# Mutating a nanobody against ribosomal silencing factor RsfS

The target is ribosomal silencing factor RsfS from Profftella.

Target sequence: MNINKRQIMVIKILKDIKAQDIKVYDTSNLTNLFDRITIASGSSKRQINALAVSIRKNIKNINNNIVNIEGKKSSEWLLLDLGDIIIHIMNPYIRNMYNLEEIWGEKEIKFN

Starting nanobody, numbered sequentially along the chain: QVQLQESGGGLVQAGGSLRLSCAASGSISSFFLLGWYRQAPGKEREFVATITSSGRTGYADSVKGRFTISRDNAKNTVYLQMNSLKPEDTAVYYCAVLGPLTSEGPVRGFYWGQGTQVTVSS

Here is the predicted structure of the unmutated complex.
């Protein structure tokens, strides 16, 4: 499945569970290990976990295996490694404090 | 705050080897991506090698098969083994850490080292 179709599937799940401020960035200037980072906000630990679990349930990684979820389950920040796409699901306060998007600001890919 | 210090650079003849080290003042296991980047005079900084928290590695095409990135979480150190060096590898090499895995870690998403010079003579 091509990366754009996979990206659309990720975005749909994020929207269905009401994640906010979904952004996608090209990572070619930092690594060739993966092609994109997707960052989205969840307002609670429960929502962040629901987003991560739903993605894991509905999407396989690039090798057609179960997606790994990194970070502590009590955390307000989880990472999913799909192989080609890395997904950060973060509390908005944590997202603003760490400012991960500063690194990729000009590399944003617009979807919808 | 995390501080990164590179070492192991120097002058080497083409075909030779060097091993770069990057010592971190904080836990490197708290970051998703660790990497080496380089900047030659008059050029933009470029990706060389990266390694994820799960151990997946990626390399720029120009260094594949010659360079190996590794990490030692117990020593808070990232390494770059550089073999079969070419004059085109001459640059300042920087280590970097990106993407803390927990909110209990550093307050920034990205840290650069100070750089170490690698010079490959023909």
């Amino acid at each position: 499945m091509n990366i754009n179709k996979r990206q659309i599937m990720v975005i749909k799940i994020l929207k269905d569970i009401k994640a906010q401020d979904i952004k996608v960035y090209d990572t070619s200037n930092l690594t060739n290990l993966f092609d994109r980072i997707t960052i989205a906000s969840g307002s609670s630990k429960r929502q962040i976990n629901a987003l991560a679990v739903s993605i894991r349930k509905n999407i396989k990684n690039i090798n057609n295996n179960i997606v790994n979820i990194e970070g502590k389950k009590s955390s307000e920040w989880l990472l999913l490694d799909l192989g080609d796409i890395i997904i950060h699901i973060m509390n908005p306060y944590i997202r603003n404090m760490y400012n991960l998007e500063e690194i990729w600001g000009e590399k944003e890919i617009k979807f919808n | 705050q995390v501080q990164l210090q590179e070492s192991g650079g120097g002058l080497v003849q083409a075909g030779g080897s060097l091993r770069l080290s990057c010592a971190a003042s904080g836990s490197i296991s708290s970051f998703f991506l660790l990497g080496w980047y380089r900047q030659a005079p008059g050029k933009e900084r470029e990706f060389v090698a990266t390694i994820t928290s799960s151990g997946r590695t990626g390399y720029a095409d120009s260094v594949k098969g010659r360079f190996t990135i590794s990490r030692d979480n117990a020593k808070n150190t990232v390494y770059l083994q550089m073999n079969s060096l070419k004059p085109e590898d001459t640059a300042v090499y920087y280590c970097a850490v990106l993407g803390p895995l927990t909110s209990e870690g550093p307050v920034r998403g990205f840290y650069w080292g100070q750089g170490t010079q690698v010079t490959v003579s023909s």

Every structure and binding outcome here comes from computation rather than experiment.

## CDR3 and the target's Tyr98

What happens when the nanobody's Pro100 goes to Val and Pro106 to Tyr? Pro100 packs against the target's Trp77 and Tyr98, while Pro106 only grazes Tyr98.

Prediction: Binding is computed to be much weaker, and the mutant has no reliable pose. Losing two rigid prolines may loosen CDR3. The starting design remains the current lead.

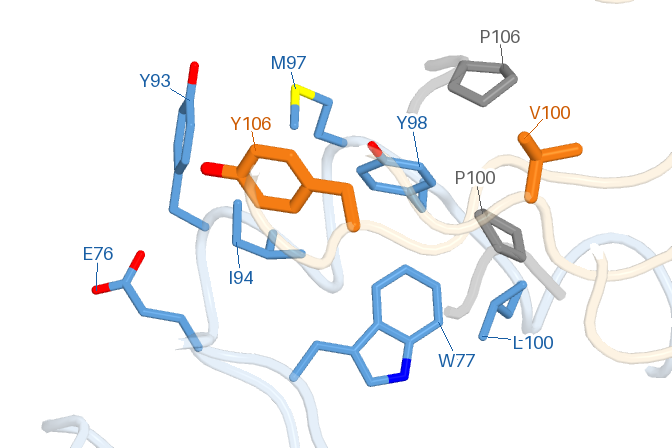
Pro100 to Val and Pro106 to Tyr, overlaid on the lead's pose near target Trp77 and Tyr98, with old side chains gray, new ones orange and target residues blue. In every panel, a dashed line is a polar contact in that particular model; the discussion ignores those that don't recur across predictions.

How about Thr102 to Ser with Ser103 to Ala? The backbone of Thr102 hydrogen bonds to target Tyr98, and Ser103 brushes target Ile94 and Tyr98.

Prediction: This is a poorer predicted binder, with uncertain placement. Both mutations trim a side chain, and their effects cannot be separated here.

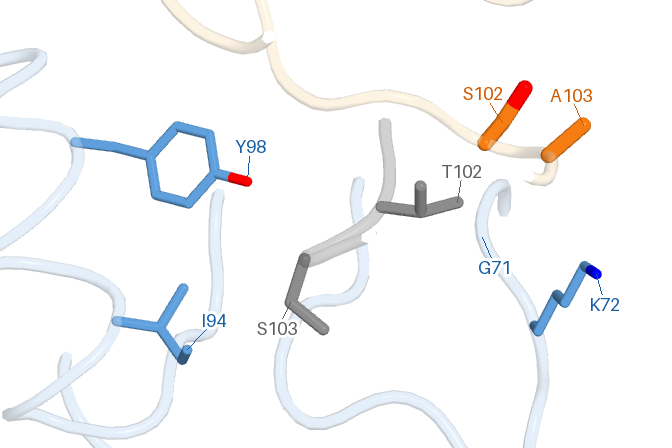
Thr102 to Ser and Ser103 to Ala on the lead's pose, near target Ile94 and Tyr98.

## CDR2, CDR3 and the patches they face

What does Gly58 to Ala do alongside Pro100 to Ile? Gly58, in CDR2, lightly touches target Asn32 and Leu33. Pro100 rests on the target's Trp77 and Tyr98.

Prediction: Predicted binding is far weaker, with no dependable pose. Neither branched replacement for Pro100 has fared well, perhaps because its ring both shapes the loop and fits the aromatic pair.

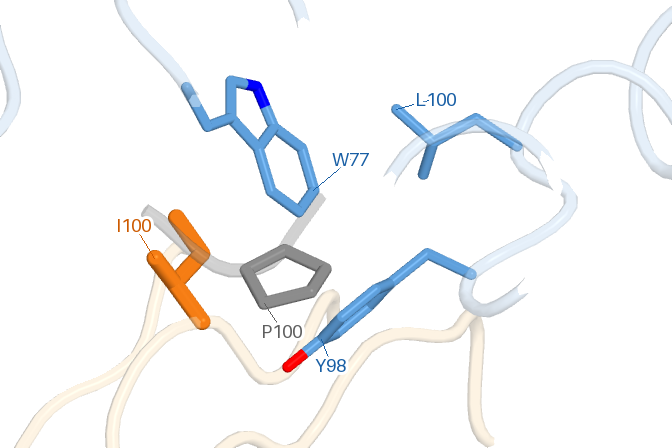
Pro100 to Ile on the lead's pose, beside target Trp77, Tyr98 and Leu100.

What about Gly58 to Leu with Phe110 to Pro? The glycine lies by target Asn32 and Leu33, and Phe110, in CDR3, packs on target Ile103.

Prediction: The pair is computed to be strongly unfavorable, and the complex is poorly defined. Leucine may crowd the target's loop, while proline removes an aromatic ring and restricts the backbone.

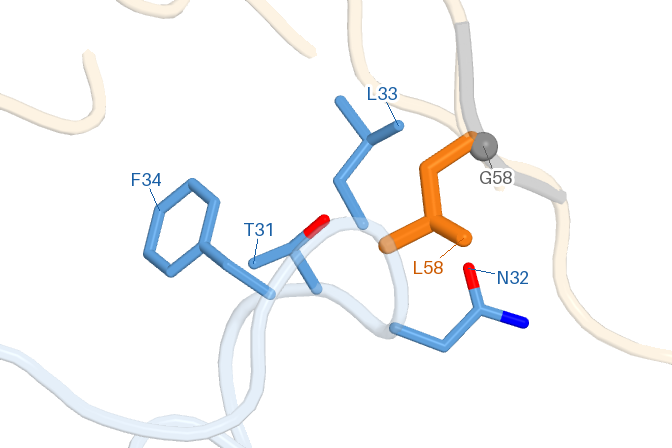
Gly58 to Leu on the lead's pose, facing target Thr31, Asn32, Leu33 and Phe34.

How does CDR3 respond to Gly105 to Pro and Pro106 to Phe? Gly105 makes a backbone hydrogen bond to target Tyr98, which Pro106 just reaches.

Prediction: The mutant is predicted to bind more weakly, though its position is unresolved. Shifting the proline by one residue could reshape the turn around that tyrosine.

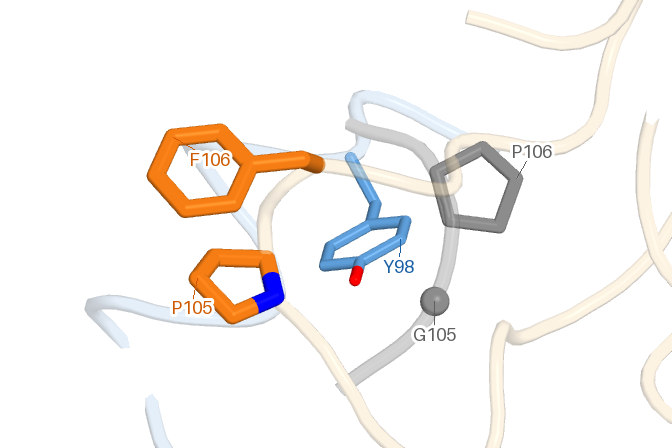
Gly105 to Pro and Pro106 to Phe on the lead's pose, next to target Tyr98.

## CDR1 and the target's hydrophobic side chains

What follows from Phe32 to Ala plus Gly58 to Leu? Phe32, in CDR1, packs against target Phe34, Leu79 and Ile86. Gly58 skims target Asn32 and Leu33.

Prediction: A much poorer predicted binder results, without a trustworthy pose. Alanine would leave a hydrophobic patch uncovered, although Leu58 may also be responsible.

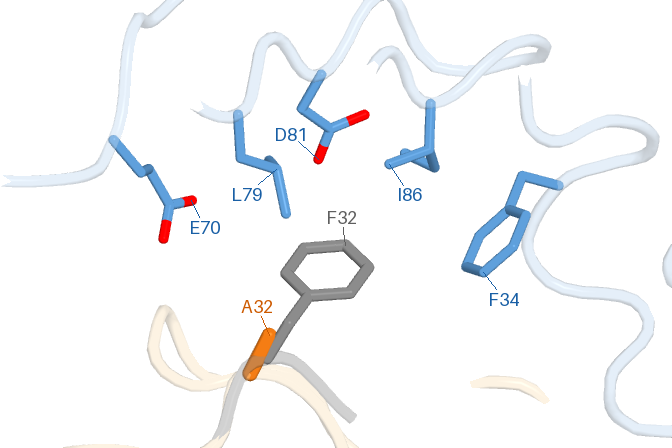
Phe32 to Ala on the lead's pose, among target Phe34, Leu79 and Ile86.

How do Leu33 to Trp and Arg108 to Met fare? The nanobody's Leu33 sits against target Thr31 and Phe34, and Arg108 has only glancing contact with target Tyr98.

Prediction: Together they are predicted to be very harmful, and no convincing arrangement emerges. Tryptophan may be too bulky for the space leucine fills.

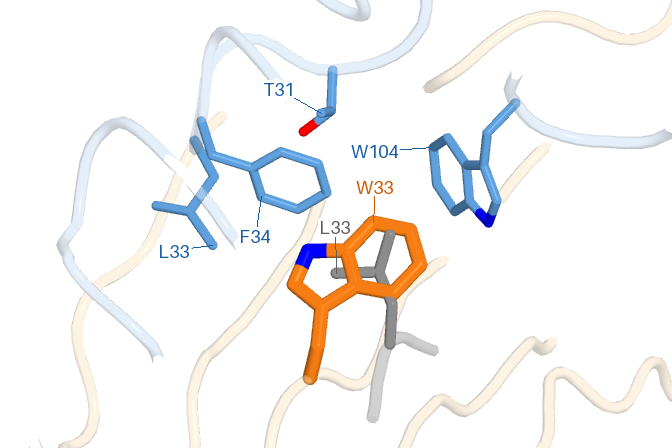
Leu33 to Trp, with target Thr31, Leu33, Phe34 and Trp104.

What if Gly58 goes to Ile and Phe110 to Ile? These residues respectively graze target Asn32 and Leu33 and pack on target Ile103.

Prediction: Predicted binding is much weaker, and the pose is doubtful. Every mutant with a side chain at position 58 has dropped sharply, suggesting little room there, but each also carries a second mutation.

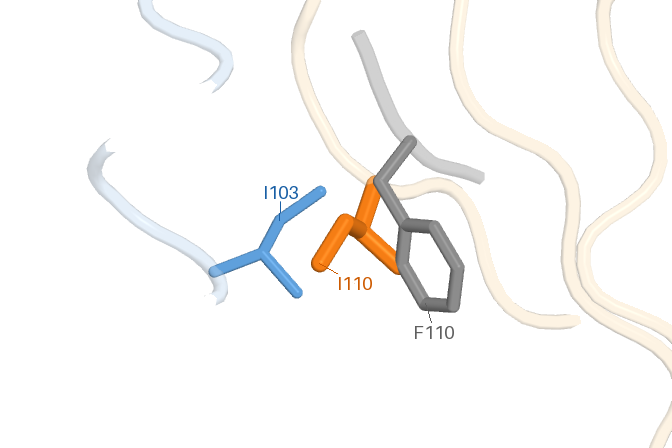
Phe110 to Ile on the lead's pose, beside target Ile103.

## CDR3 along the target's helices

What comes of Thr102 to Val with Val107 to Glu? Thr102 bonds to target Tyr98 through its backbone, and Val107 brushes target Met97 and Tyr98.

Prediction: The combination is computed to be unfavorable, with no settled pose. Valine lacks threonine's hydroxyl and glutamate brings charge near nonpolar groups, so either could contribute.

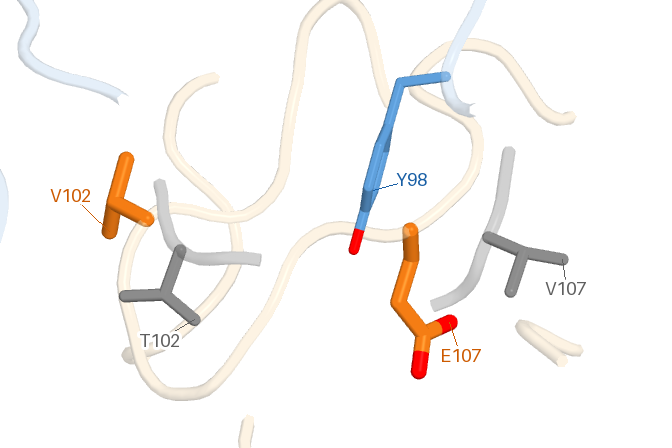
Thr102 to Val and Val107 to Glu on the lead's pose, near target Tyr98.

And Gly99 to Met with Val107 to Ser? Gly99 hardly reaches target Leu100, and Val107 lies at the edge of target Met97 and Tyr98.

Prediction: Predicted binding is much stronger, and this mutant becomes the current lead. Met99 packs against target Phe34, His88 and Trp104, while Ser107 stays as peripheral as valine was. The flexible, nonpolar methionine plausibly fills a pocket that glycine left empty, though it is not tested alone.

Nearby contacts shift too. The nanobody's Leu33 now packs on target Trp104, and Leu98 trades packing on target Ile103 for a backbone hydrogen bond to Trp104. Phe32 exchanges target Phe34 for Asp81.

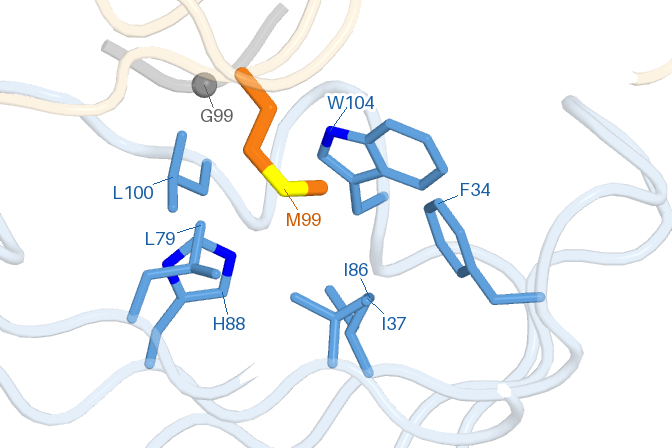
Gly99 to Met, surrounded by target Phe34, Ile37, His88, Leu100 and Trp104.

What do Leu98 to Glu and Phe110 to Leu do to this lead? Leu98 has its backbone bond to target Trp104, and Phe110 packs on target Glu102 and Ile103.

Prediction: The mutant is predicted to bind far more weakly and cannot be placed reliably. Glutamate probably suits this largely hydrophobic surface poorly, and leucine, like the earlier replacements for Phe110, lacks a broad aromatic face.

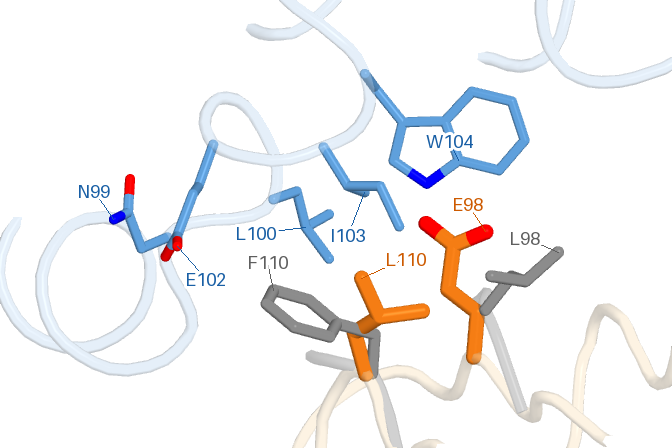
Leu98 to Glu and Phe110 to Leu on the lead's pose, near target Glu102, Ile103 and Trp104.

## Around the target's Leu33 and Tyr98

What is the effect of Arg56 to Phe with Thr102 to Gln? Arg56, in CDR2, packs on target Leu33, hydrogen bonds to its backbone and forms a salt bridge with target Asp81. Thr102 now only skims target Trp77 and Tyr98.

Prediction: These mutations are computed to be highly unfavorable, leaving the pose uncertain. Phenylalanine's side chain can make neither of arginine's polar interactions, which may account for part of the loss.

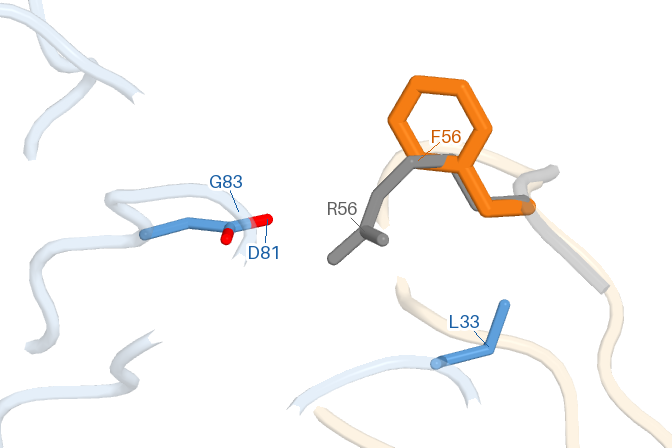
Arg56 to Phe, with target Leu33, Asp81 and Gly83.

How about Thr52 to Ile with Ser103 to Ala? Thr52, in CDR2, grazes target Leu33, and in this lead the backbone of Ser103 hydrogen bonds to target Tyr98.

Prediction: This is a better predicted binder, so both mutations carry forward into the current lead. Ile52 packs on target Leu33, and Ala103 keeps the backbone bond while packing on target Ile94. Swapping hydroxyls for hydrocarbon likely suits these nonpolar neighbors. Ala103 also appeared in a weaker mutant with Ser102, so any benefit may depend on context.

Phe32 regains target Phe34. The improvement comes despite Arg56 losing its salt bridge and the nanobody's Leu33 and Leu98 losing their contacts with target Trp104.

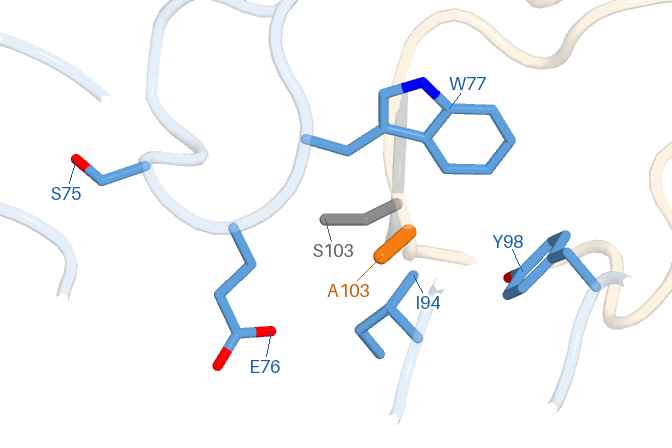
Ser103 to Ala, near target Trp77, Ile94 and Tyr98.

## The target's strands and neighboring loop

What happens with Phe32 to Asp and Ser107 to Leu? Phe32 covers target Phe34, Leu79, Asp81 and Ile86, while Ser107 lightly touches target Met97 and Tyr98.

Prediction: Predicted binding is far weaker, with no credible pose. Aspartate would put a negative charge on a greasy patch beside the target's own Asp81, a likely mismatch.

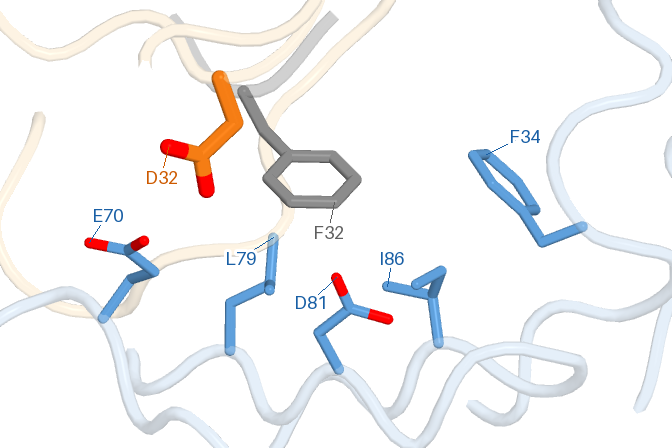
Phe32 to Asp on the lead's pose, facing target Phe34, Leu79, Asp81 and Ile86.

What about Ile52 to Thr together with Tyr59 to Asn? Ile52 packs on target Leu33, and the backbone of Tyr59 hydrogen bonds to target Asn32.

Prediction: The pair is predicted to be harmful, and the lead stands. Both contacts survive, the Arg56 salt bridge to target Asp81 returns, and the nanobody's Trp112 picks up target Ile103. The contacts therefore do not explain the decline.

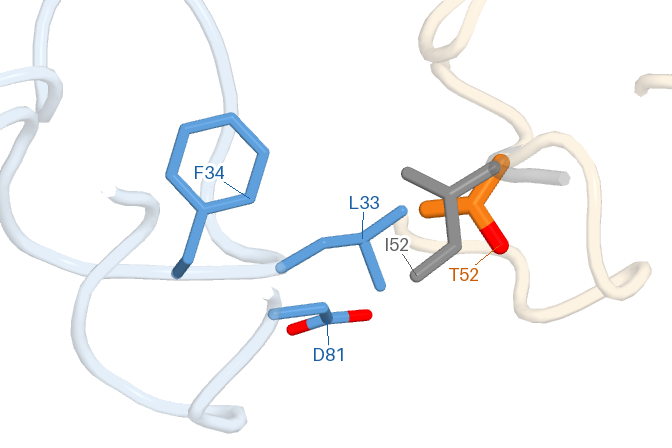
Ile52 to Thr, near target Leu33, Phe34 and Asp81.

How do Phe32 to Tyr and Met99 to Gly compare with the lead? Phe32 packs on target Phe34, Leu79, Asp81 and Ile86, and Met99 on target Phe34, Ile37, His88, Leu100 and Trp104.

Prediction: This mutant is a much poorer predicted binder. Tyr32 keeps target Leu79 and Ile86 and hydrogen bonds to Asp81, but loses Phe34. Gly99 merely brushes target Trp77. Leu98 gains packing on target Trp104, while Ala103 loses target Ile94. Emptying the methionine's pocket is the likeliest cause, consistent with the earlier gain, though Tyr32 may contribute.

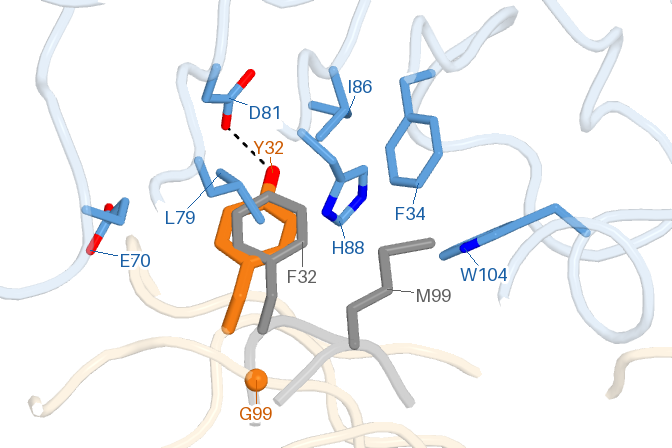
Phe32 to Tyr and Met99 to Gly, with target Phe34, Leu79, Asp81, His88 and Trp104.

## The whole interface

The best design carries Thr52 to Ile, Gly99 to Met, Ser103 to Ala and Val107 to Ser. Its interface is modelled with confidence, and it is predicted to bind much more tightly than the starting nanobody.

Final sequence: QVQLQESGGGLVQAGGSLRLSCAASGSISSFFLLGWYRQAPGKEREFVATIISSGRTGYADSVKGRFTISRDNAKNTVYLQMNSLKPEDTAVYYCAVLMPLTAEGPSRGFYWGQGTQVTVSS

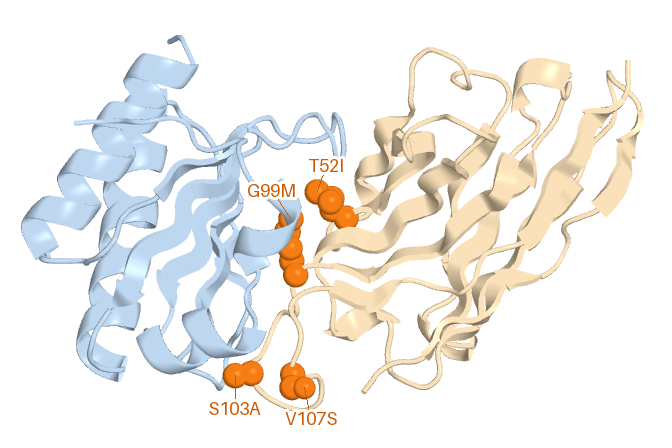
The final complex, with the target pale blue, the nanobody pale orange and the side chains that differ from the start as orange spheres.

Since mutations came in pairs, preferences at single positions are inferences. The predictions most clearly favor a long, nonpolar side chain at nanobody position 99, reaching among target Phe34, Ile37, His88, Leu100 and Trp104. Around it they favor Phe32 on the target's Phe34, Leu79 and Ile86, Pro100 on Trp77 and Tyr98, and Leu98 and Phe110 on Ile103. Ile52 and Ala103 add modest hydrophobic contacts with target Leu33 and Ile94.

The favored design also grips two polar anchors. Its CDR3 backbone hydrogen bonds to target Tyr98 at Ala103, Pro106 and Gly109. Framework Tyr37 and Phe47, with CDR2 Thr50, Arg56 and Tyr59, hold the target's loop from Leu30 to Leu33. The salt bridge to target Asp81 appears dispensable.

The predictions argue against acidic residues at nanobody positions 32 and 98, extra bulk at 33, any of the tested side chains in place of Gly58, and replacing Arg56, Thr102, Phe110 or the CDR3 prolines.